# Designing a minibinder for a Methylobacterium glyoxalase-related protein

A surface that mixes greasy and charged groups poses a double problem: a partner must cover the hydrocarbon while finding company for the polar groups it takes out of water. The target here, a glyoxalase-related protein domain-containing protein from Methylobacterium, offers such a site, with leucine-rich helices bordered by charged side chains and loops. The binder is a 69-residue protein of three helices. All structures and outcomes below are computed, and none is measured.

Target sequence: MRTFRDAKAMAKSLREELGRRGTALSHGDCLEIVARLFGLDNWNVLSARLAASPEPATAVPLERPAGWIVSGSKPHLYEAGIDPATPHGGGRAALIRCRYAEDDPIYAAMEKGFATLMQSIAAAPYRGKRVCLSAELRSRDVVGAATLWLRADAATGRSVAFDNMEERSVDGPLTGTQGWTGRRIVLDVPETAESLHFGFYLRGSGEAWAGGFELREASPEDGEAARARISPAPVNLDFAEPSRGAGTAR

Starting binder: MTIAEIFDNPRLARELYRILMSIARRFFREYARKYGFEDGSEEDLRELLRHLRRNFMRLLREYRRRARR

The predicted pose of the binder on its target:
């Protein structure tokens, strides 16, 4: 039994409960009430939306990669782990998949968020250095963002350096459907850093893959590429253009 | 009985509301169990029920408006 994905079952339950209490309502009226409860005009609209939305992935969890954890603002809206169906080079790809399609009526009722696969390591080997985190990303039907991220935290837990690629004008997160695409983060690790935290996340709906992670001291070429992403001039000074998608935890 | 008759009776409208929220809660929890995301899902359930409540109240007001014509 499922929620609105089997809306006929909800309407049947409604009719049975009303009937037990002495109220007879037709099955058609129960279907219409269920559709209106989800904010849709009628049963035909709800039924069409459900038919257009794929079933969520099976309940069998993906195997979590050793040393990585699942976190985020809404990790339970996602399935995350090793994807046995998608290799990457000579290794494996990790997958983060939203359980809901973008237009799913249950998902429409929820505040949006993200899930990340991540790990945390000691900052000591990297203090005072510039580091480069790299991986390949792949996306399918991503409405929000599929992206790498890297954060350095002080002993207090306060972030002292952070990049999730979402503020870039070029070479930022993946959206929509894109094949394997190389991405990197170059970050100066402050002397005050106690820990580094990194991984990839999916914000919003869709599916995101990552593979081939590397964390190393940045080369001069890495620094040149990062500087090239800085705008050479001010932009949007009259606020004529809205920003694309906002906001991950920082 | 019709939807309009239920909404014209405050006791029946409240009963309909309670039944709908109970069904939605039960179906969401079964869905979370079936697809393996029960951990943390109670906050999402509260958000869902809040949304469904707003829609129920909108529907109730629509039927009351029709009944006053």
């Amino acid at each position: 039994m499922r929620t609105f994905r089997d809306a006929k079952a909800m309407a049947k339950s409604l009719r049975e409960e009303l009937g037990r209490r002495g109220t007879a309502l037709s099955h058609g009226d129960c279907l219409e009430i269920v559709a209106r409860l989800f904010g849709l005009d009628n049963w035909n609209v709800l039924s069409a939306r459900l038919a257009a939305s794929p079933e969520p992935a099976t309940a069998v969890p993906l195997e979590r990669p050793a040393g990585w954890i699942v976190s985020g603002s809404k990790p339970h809206l996602y399935e995350a782990g090793i994807d046995p169906a998608t290799p990457h080079g000579g290794g494996r790809a990790a997958l983060i998949r939203c359980r809901y399609a973008e237009d799913d009526p249950i998902y429409a009722a929820m505040e949006k968020g993200f899930a990340t696969l991540m790990q945390s390591i000691a900052a000591a080997p990297y203090r005072g250095k510039r580091v480069c985190l790299s991986a390949e990303l792949r996306s399918r039907d991503v409405v929000g963002a599929a992206t790498l991220w890297l954060r350095a935290d002080a002993a207090t837990g306060r972030s002292v350096a952070f990049d999730n690629m979402e503020e870039r004008s070029v070479d930022g997160p993946l959206t929509g459907t894109q094949g394997w695409t190389g991405r990197r983060i170059v970050l100066d690790v402050p002397e005050t850093a106690e820990s580094l935290h990194f991984g990839f996340y999916l914000r919003g709906s869709g599916e995101a893959w990552a593979g081939g992670f590397e964390l190393r001291e940045a080369s001069p070429e890495d620094g040149e590429a990062a500087r090239a992403r800085i705008s050479p001039a001010p932009v949007n000074l009259d606020f004529a253009e809205p920003s694309r998608g906002a906001g991950t935890a920082r | 009985m019709t939807i309009a008759e239920i909404f014209d009776n405050p006791r029946l409208a409240r009963e309909l509301y309670r039944i709908l929220m109970s069904i939605a809660r039960r179906f969401f929890r079964e869905y979370a169990r079936k697809y393996g995301f029960e951990d943390g899902s109670e906050e999402d359930l509260r958000e869902l029920l809040r949304h469904l409540r707003r829609n129920f109240m909108r529907l109730l007001r629509e039927y009351r408006r029709r009944a006053r014509r």

At the start, the binder's second helix lies along the target's nonpolar M10, L14, I33 and L37, with its first and third helices on either side. Each round mutates the working design, the best binder so far, and is compared with it.

## Round 1: H51Y

H51Y is predicted to leave the stability of the complex about the same. On the binder's third helix, histidine touches target A109. The larger tyrosine also reaches target F38, P105 and I106 and hydrogen-bonds to the F38 backbone. However, binder F27 loses target R2 and T3, and binder F28 loses target M110, so gains and losses may cancel. The mutation is set aside.

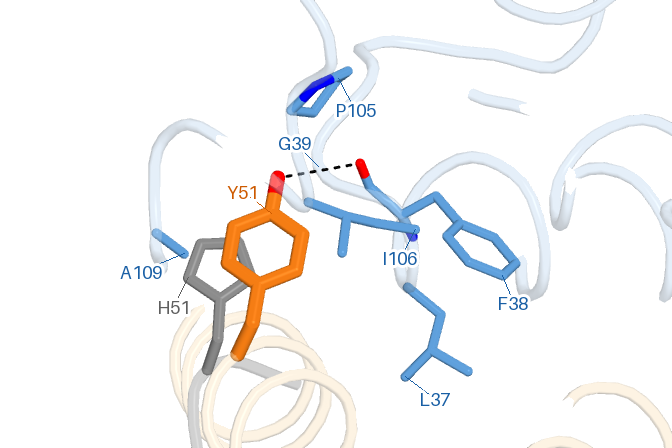
H51Y near target F38, P105, I106 and A109, with the old side chain gray, the new one orange and target residues blue. Throughout, dashed lines are the polar contacts of just the one model drawn; the text follows the consensus of the predictions, so the two can differ.

## Round 2: I3R

The predicted stability hardly moves with I3R. Isoleucine, in the first helix, rests against target D29 and I33. Arginine keeps both, reaches target E32 and forms a salt bridge with D29. Its charge suits this acidic edge, but an exposed ion pair competes with water and may yield little. The working design is unchanged.

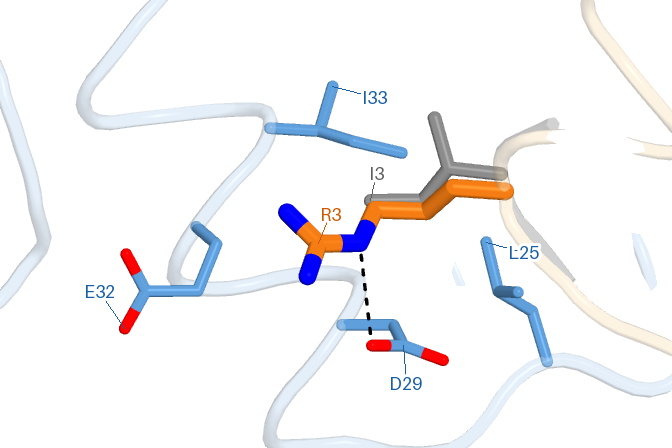
I3R beside target D29, E32 and I33.

## Round 3: F27Y and L59Y

Together, F27Y and L59Y are predicted neither to stabilize nor to destabilize the complex appreciably. In the second helix, F27 lies among target R2, T3, A9, M10 and S13. Tyrosine hydrogen-bonds to S13 and the A9 backbone, and trades R2 and T3 for target D6. In the third helix, Y59 keeps the leucine's contact with target R36 and adds I33. Neither mutation is kept.

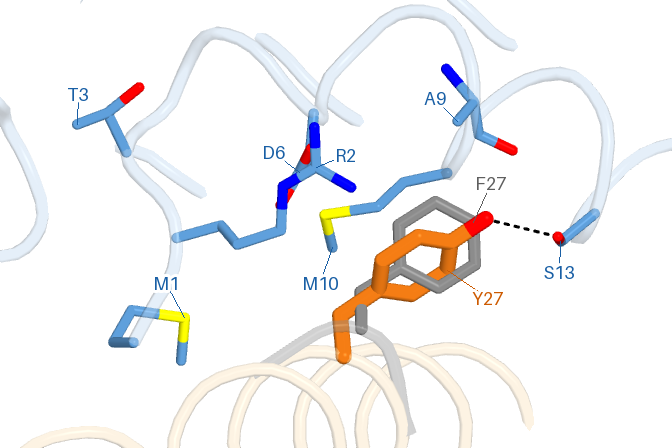
F27Y among target D6, A9, M10 and S13.

## Round 4: F27Y

F27Y alone also makes no clear difference to predicted stability. The tyrosine forms the same hydrogen bonds to target S13 and A9, this time retaining R2 and T3 and pairing its backbone with that of target F4. The new bonds may only repay the cost of stripping water from the hydroxyl. Phenylalanine stays.

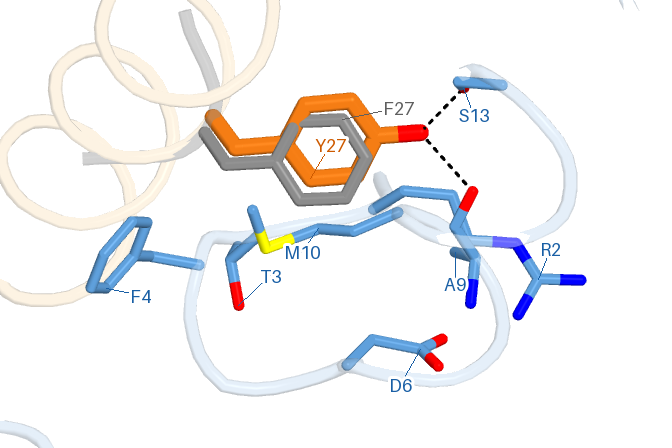
F27Y with target R2, T3, F4, A9 and S13.

## Round 5: L52F

L52F is predicted to stabilize the complex. Leucine, on the third helix, touches target L37 and F38. Phenylalanine holds both and extends to target F4, while neighboring binder H51 gains a hydrogen bond to the F38 backbone. The ring probably fills this hydrophobic cluster more completely, with no polar group to bury. L52F joins the working design.

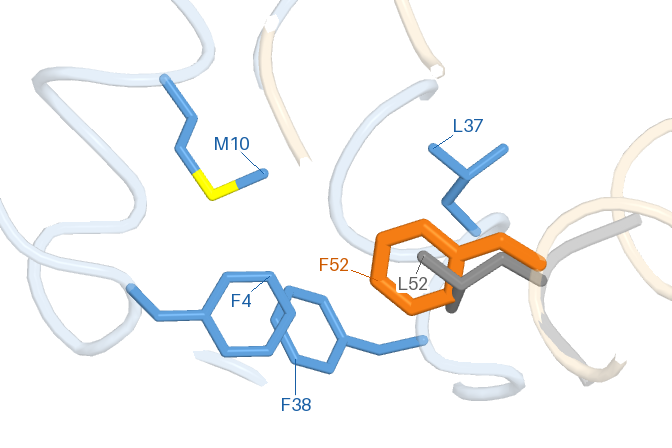
L52F against target F4, L37 and F38.

## Round 6: N55D

With N55D, the prediction is a less stable complex. The third-helix asparagine hydrogen-bonds to the backbone of target L37. Aspartate still touches L37 but bonds to the backbone of target G39 instead, and binder Y31 loses its hydrogen bond to target Y100. An amide can donate to a backbone carbonyl and a carboxylate cannot, which may explain the loss. N55 is retained.

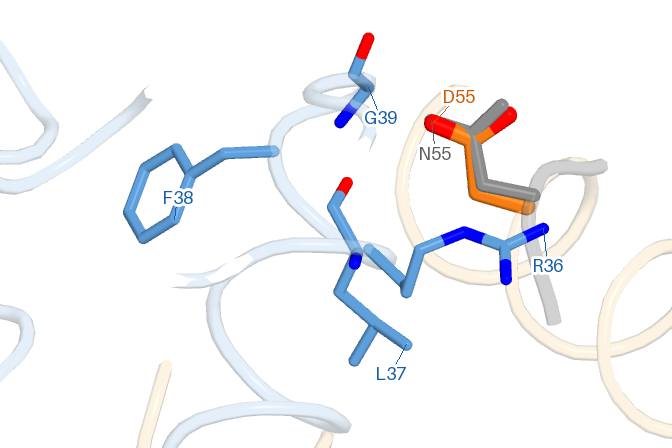
N55D beside target L37 and G39.

## Round 7: F37Y

F37Y is predicted to destabilize the complex. In the loop between the second and third helices, F37 touches target H76. Tyrosine gives up that contact, lies against target R99 and hydrogen-bonds to Y100. The new bond apparently does not make up for repositioning the ring or desolvating its hydroxyl. The mutation is dropped.

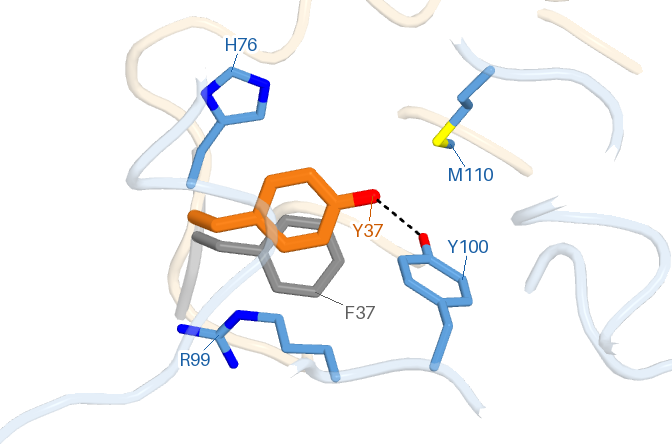
F37Y near target H76, R99 and Y100.

## Round 8: I3R and L59V

The pair I3R and L59V is predicted to stabilize the complex. R3 again adds a contact with target E32 and a salt bridge to D29, and the smaller V59 still touches target R36. Farther away, binder F37 gains target P56 and L77, and binder Y35 hydrogen-bonds to target R99 through backbone atoms, suggesting a small change in how the binder sits.

I3R alone was neutral before L52F was present, and L59V has no separate test, so the credit cannot be divided. Both are carried forward.

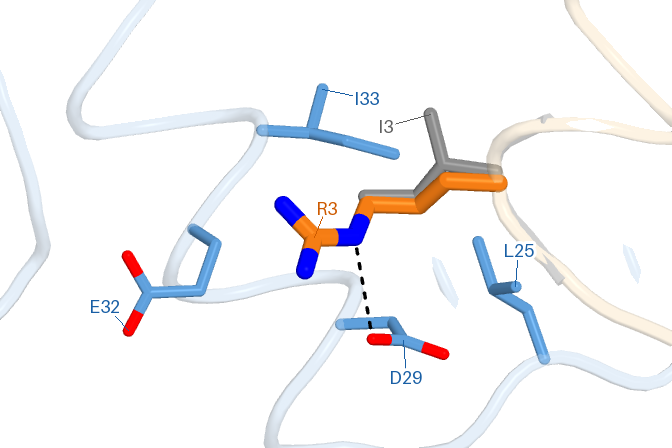
I3R with target D29, E32 and I33.

## Round 9: L48I and L60Y

Combining L48I with L60Y, both in the third helix, lowers the predicted stability. L48 touches target F4 and A109, whereas isoleucine meets I106 and M110. Position 60 makes no lasting contact with the target as either residue. Branching closer to the backbone may keep I48 from reaching F4, though an effect of Y60 on the binder itself cannot be excluded. Both are discarded.

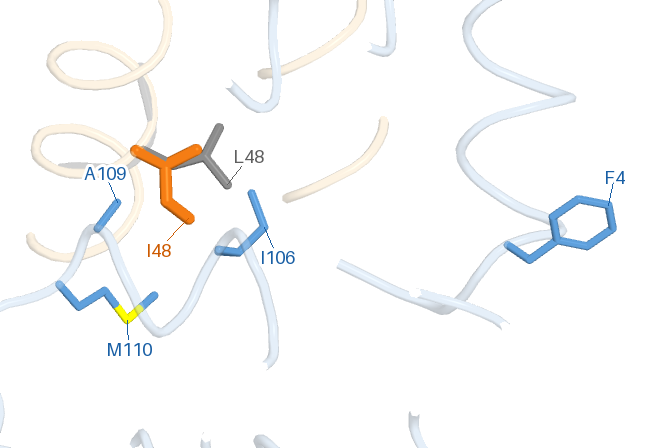
L48I among target F4, I106, A109 and M110.

## Round 10: H51Y

On the present working design, H51Y is predicted to destabilize the complex. Histidine now hydrogen-bonds to the target F38 backbone, so tyrosine's bond there is no longer a gain. The larger ring adds contact with F38, but binder Y31 loses its bond to target Y100 and binder F37 loses target P56 and L77. A mutation that was neutral in round 1 thus seems costly once the surrounding fit has changed. H51 stays.

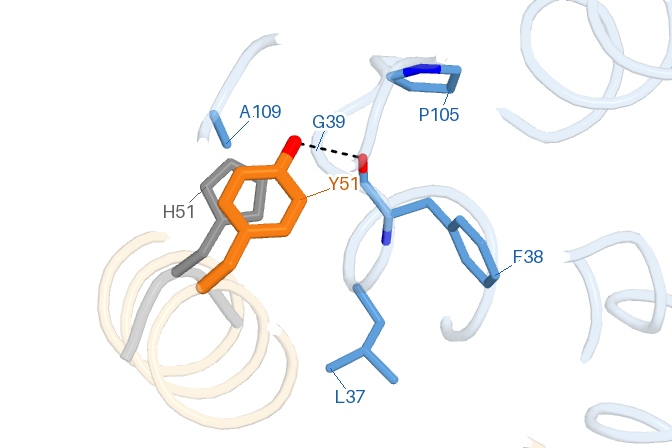
H51Y beside target F38 and A109.

## Round 11: E15F

A loss of predicted stability follows E15F. The glutamate, in the second helix, forms a salt bridge with target R21. Phenylalanine touches R21 and target L18 but cannot pair with the charge, and binder I19 loses its own contact with R21. Extra hydrophobic contact seems a poor substitute for this ion pair, and E15 remains.

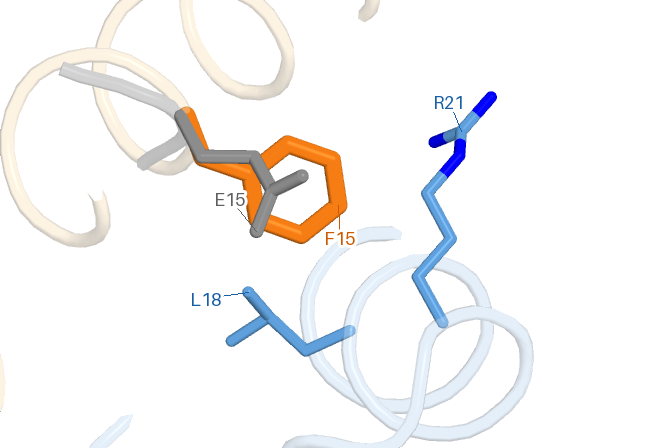
E15F against target L18 and R21.

## Round 12: R33Q

R33Q leaves the complex about as stable as before in the prediction. The second-helix arginine only grazes target M1, and glutamine has no persistent partner on the target. Binder F27 loses its backbone bond to target F4 and binder Y31 loses target P56, without evident cost. Position 33 appears peripheral, and the mutation is not adopted.

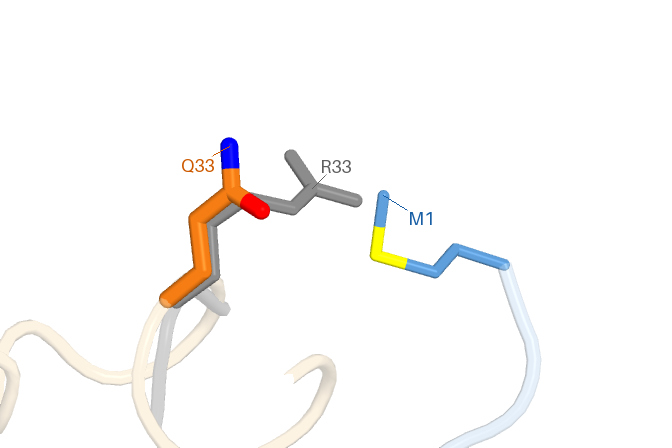
R33Q near target M1.

## Round 13: M1G and D39F

M1G with D39F is predicted to destabilize the complex. At the binder's N terminus, glycine preserves the backbone-to-backbone hydrogen bond with target A24. In the loop before the third helix, F39 loses the aspartate's backbone-mediated bond to target H76 and touches I106 and M110 instead, while binder F28 loses M110. The new ring may displace existing packing, but the two mutations are not tested separately. Neither is kept.

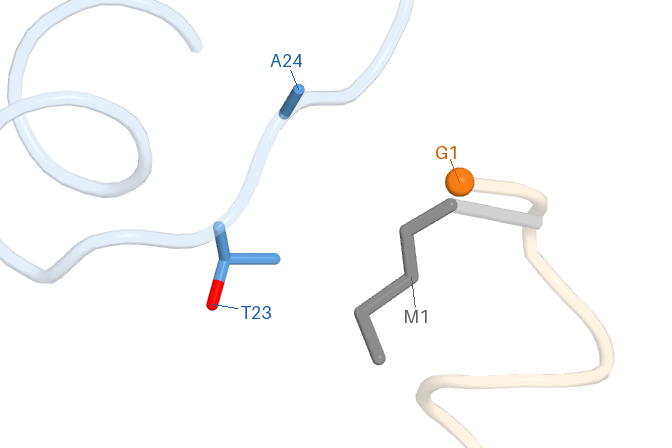
M1G beside target T23 and A24.

## Round 14: E15D and F37Y

E15D and F37Y together are predicted to destabilize the complex strongly. Aspartate keeps the charge but no longer engages target R21, probably because it is too short. Y37 again hydrogen-bonds to target Y100, trading the phenylalanine's contacts with P56 and L77 for H76. Binder H51 also loses its bond to target F38. F37Y was unfavorable alone in an earlier design, and the missing salt bridge plausibly adds to the cost. The working design stands.

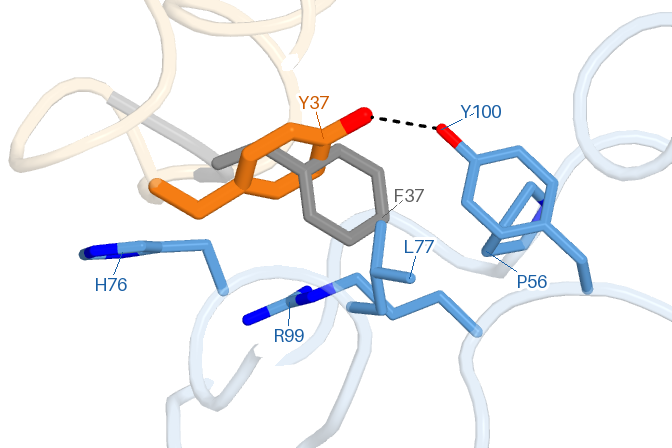
F37Y among target P56, H76, L77, R99 and Y100.

## Round 15: M1D and E15A

Predicted stability falls with M1D and E15A. D1 loses the backbone bond to target A24, and A15 has neither the charge nor the reach to pair with target R21. Binder F37 also loses target P56 and L77. Either mutation could be responsible, although every replacement of E15 has broken the salt bridge and accompanied a poorer prediction. Both are left behind.

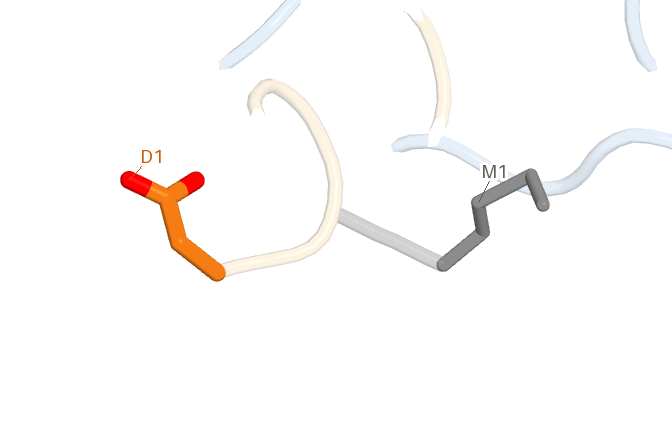
M1D, with the old binder laid onto the new pose and no target residue close enough to be drawn.

## Round 16: E47K and F52K

Introducing E47K and F52K is predicted to destabilize the complex severely, and the variant cannot be placed reliably on the target. Its contacts are therefore unknown. In the working design's third helix, E47 forms a salt bridge with target K74 and a hydrogen bond to the E111 backbone, while F52 sits among target F4, L37 and F38. In that arrangement, one lysine would face a like charge and the other would bring charge into a hydrophobic cluster. Either could be damaging, and neither is retained.

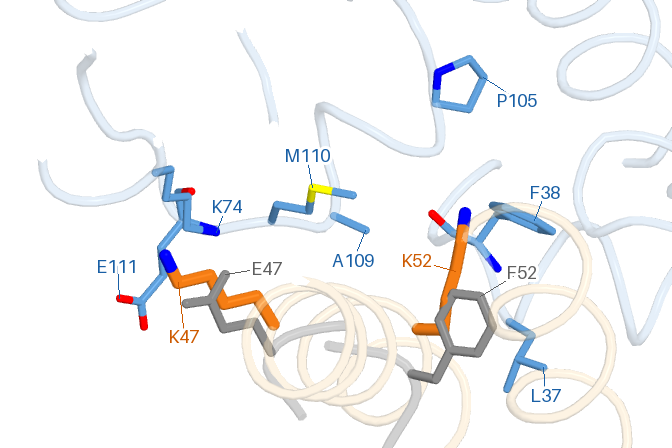
F52K and E47K laid onto the earlier design's pose, near target L37, F38, K74 and E111.

## Round 17: H51W

For H51W, the prediction is a large destabilization. Tryptophan touches target F38, P105 and A109 but lacks the histidine's hydrogen bond to the F38 backbone. Binder F27 also loses target R2, T3 and its backbone bond to F4. Taken with the tyrosine results, this suggests that bulk at position 51 disturbs the fit elsewhere. Histidine is kept.

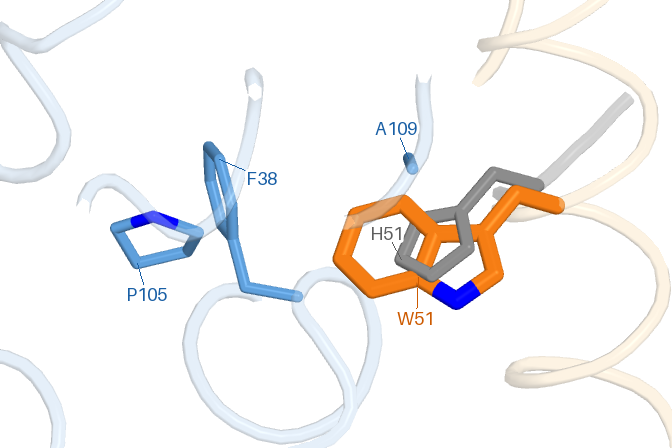
H51W against target F38, P105 and A109.

## The final design

The best design is that of round 8, carrying I3R, L52F and L59V. It is predicted to form a much more stable complex than the starting binder, with a confidently modelled interface.

Final binder: MTRAEIFDNPRLARELYRILMSIARRFFREYARKYGFEDGSEEDLRELLRHFRRNFMRVLREYRRRARR

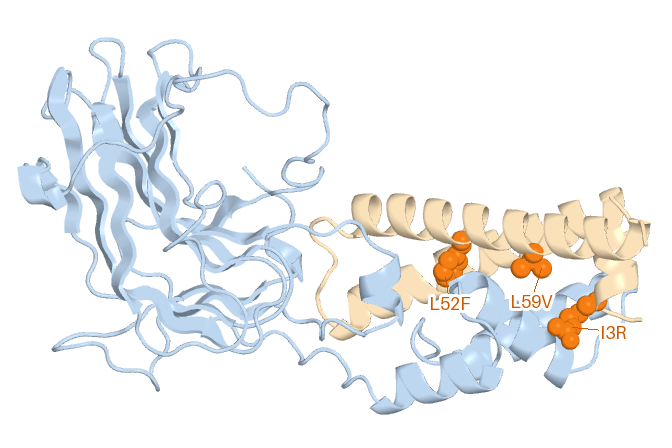
The whole final complex, with the target pale blue, the binder pale orange and side chains that differ from the start as orange spheres.

## What this target wants from a binder

The predictions favor a hydrophobic center. Binder L16, I19, L20, M21 and I23, none of them varied here, cover the helical face around target M10, L14 and L37. Binder F27, F28, Y31, L48 and F52 gather around target F4. Phenylalanine at 52 is the one mutation predicted to help on its own, and phenylalanine is also preferred to tyrosine at loop position 37.

Around that center, the predictions favor polar side chains of the right length and bonding pattern: glutamate at 15 for target R21, and histidine at 51 and asparagine at 55 for the backbone of target F38 and L37. Binder D44 and E47 pair with target K74, and E62 with target R36. Arginine at 3 and valine at 59 are supported as a pair.

The changes to avoid, by these predictions, are larger rings at 51, a carboxylate at 55, loss of the salt bridge at 15, and lysines at 47 and 52 together. An added hydrogen bond or wider contact is no assurance of a predicted gain, especially when it costs contacts elsewhere.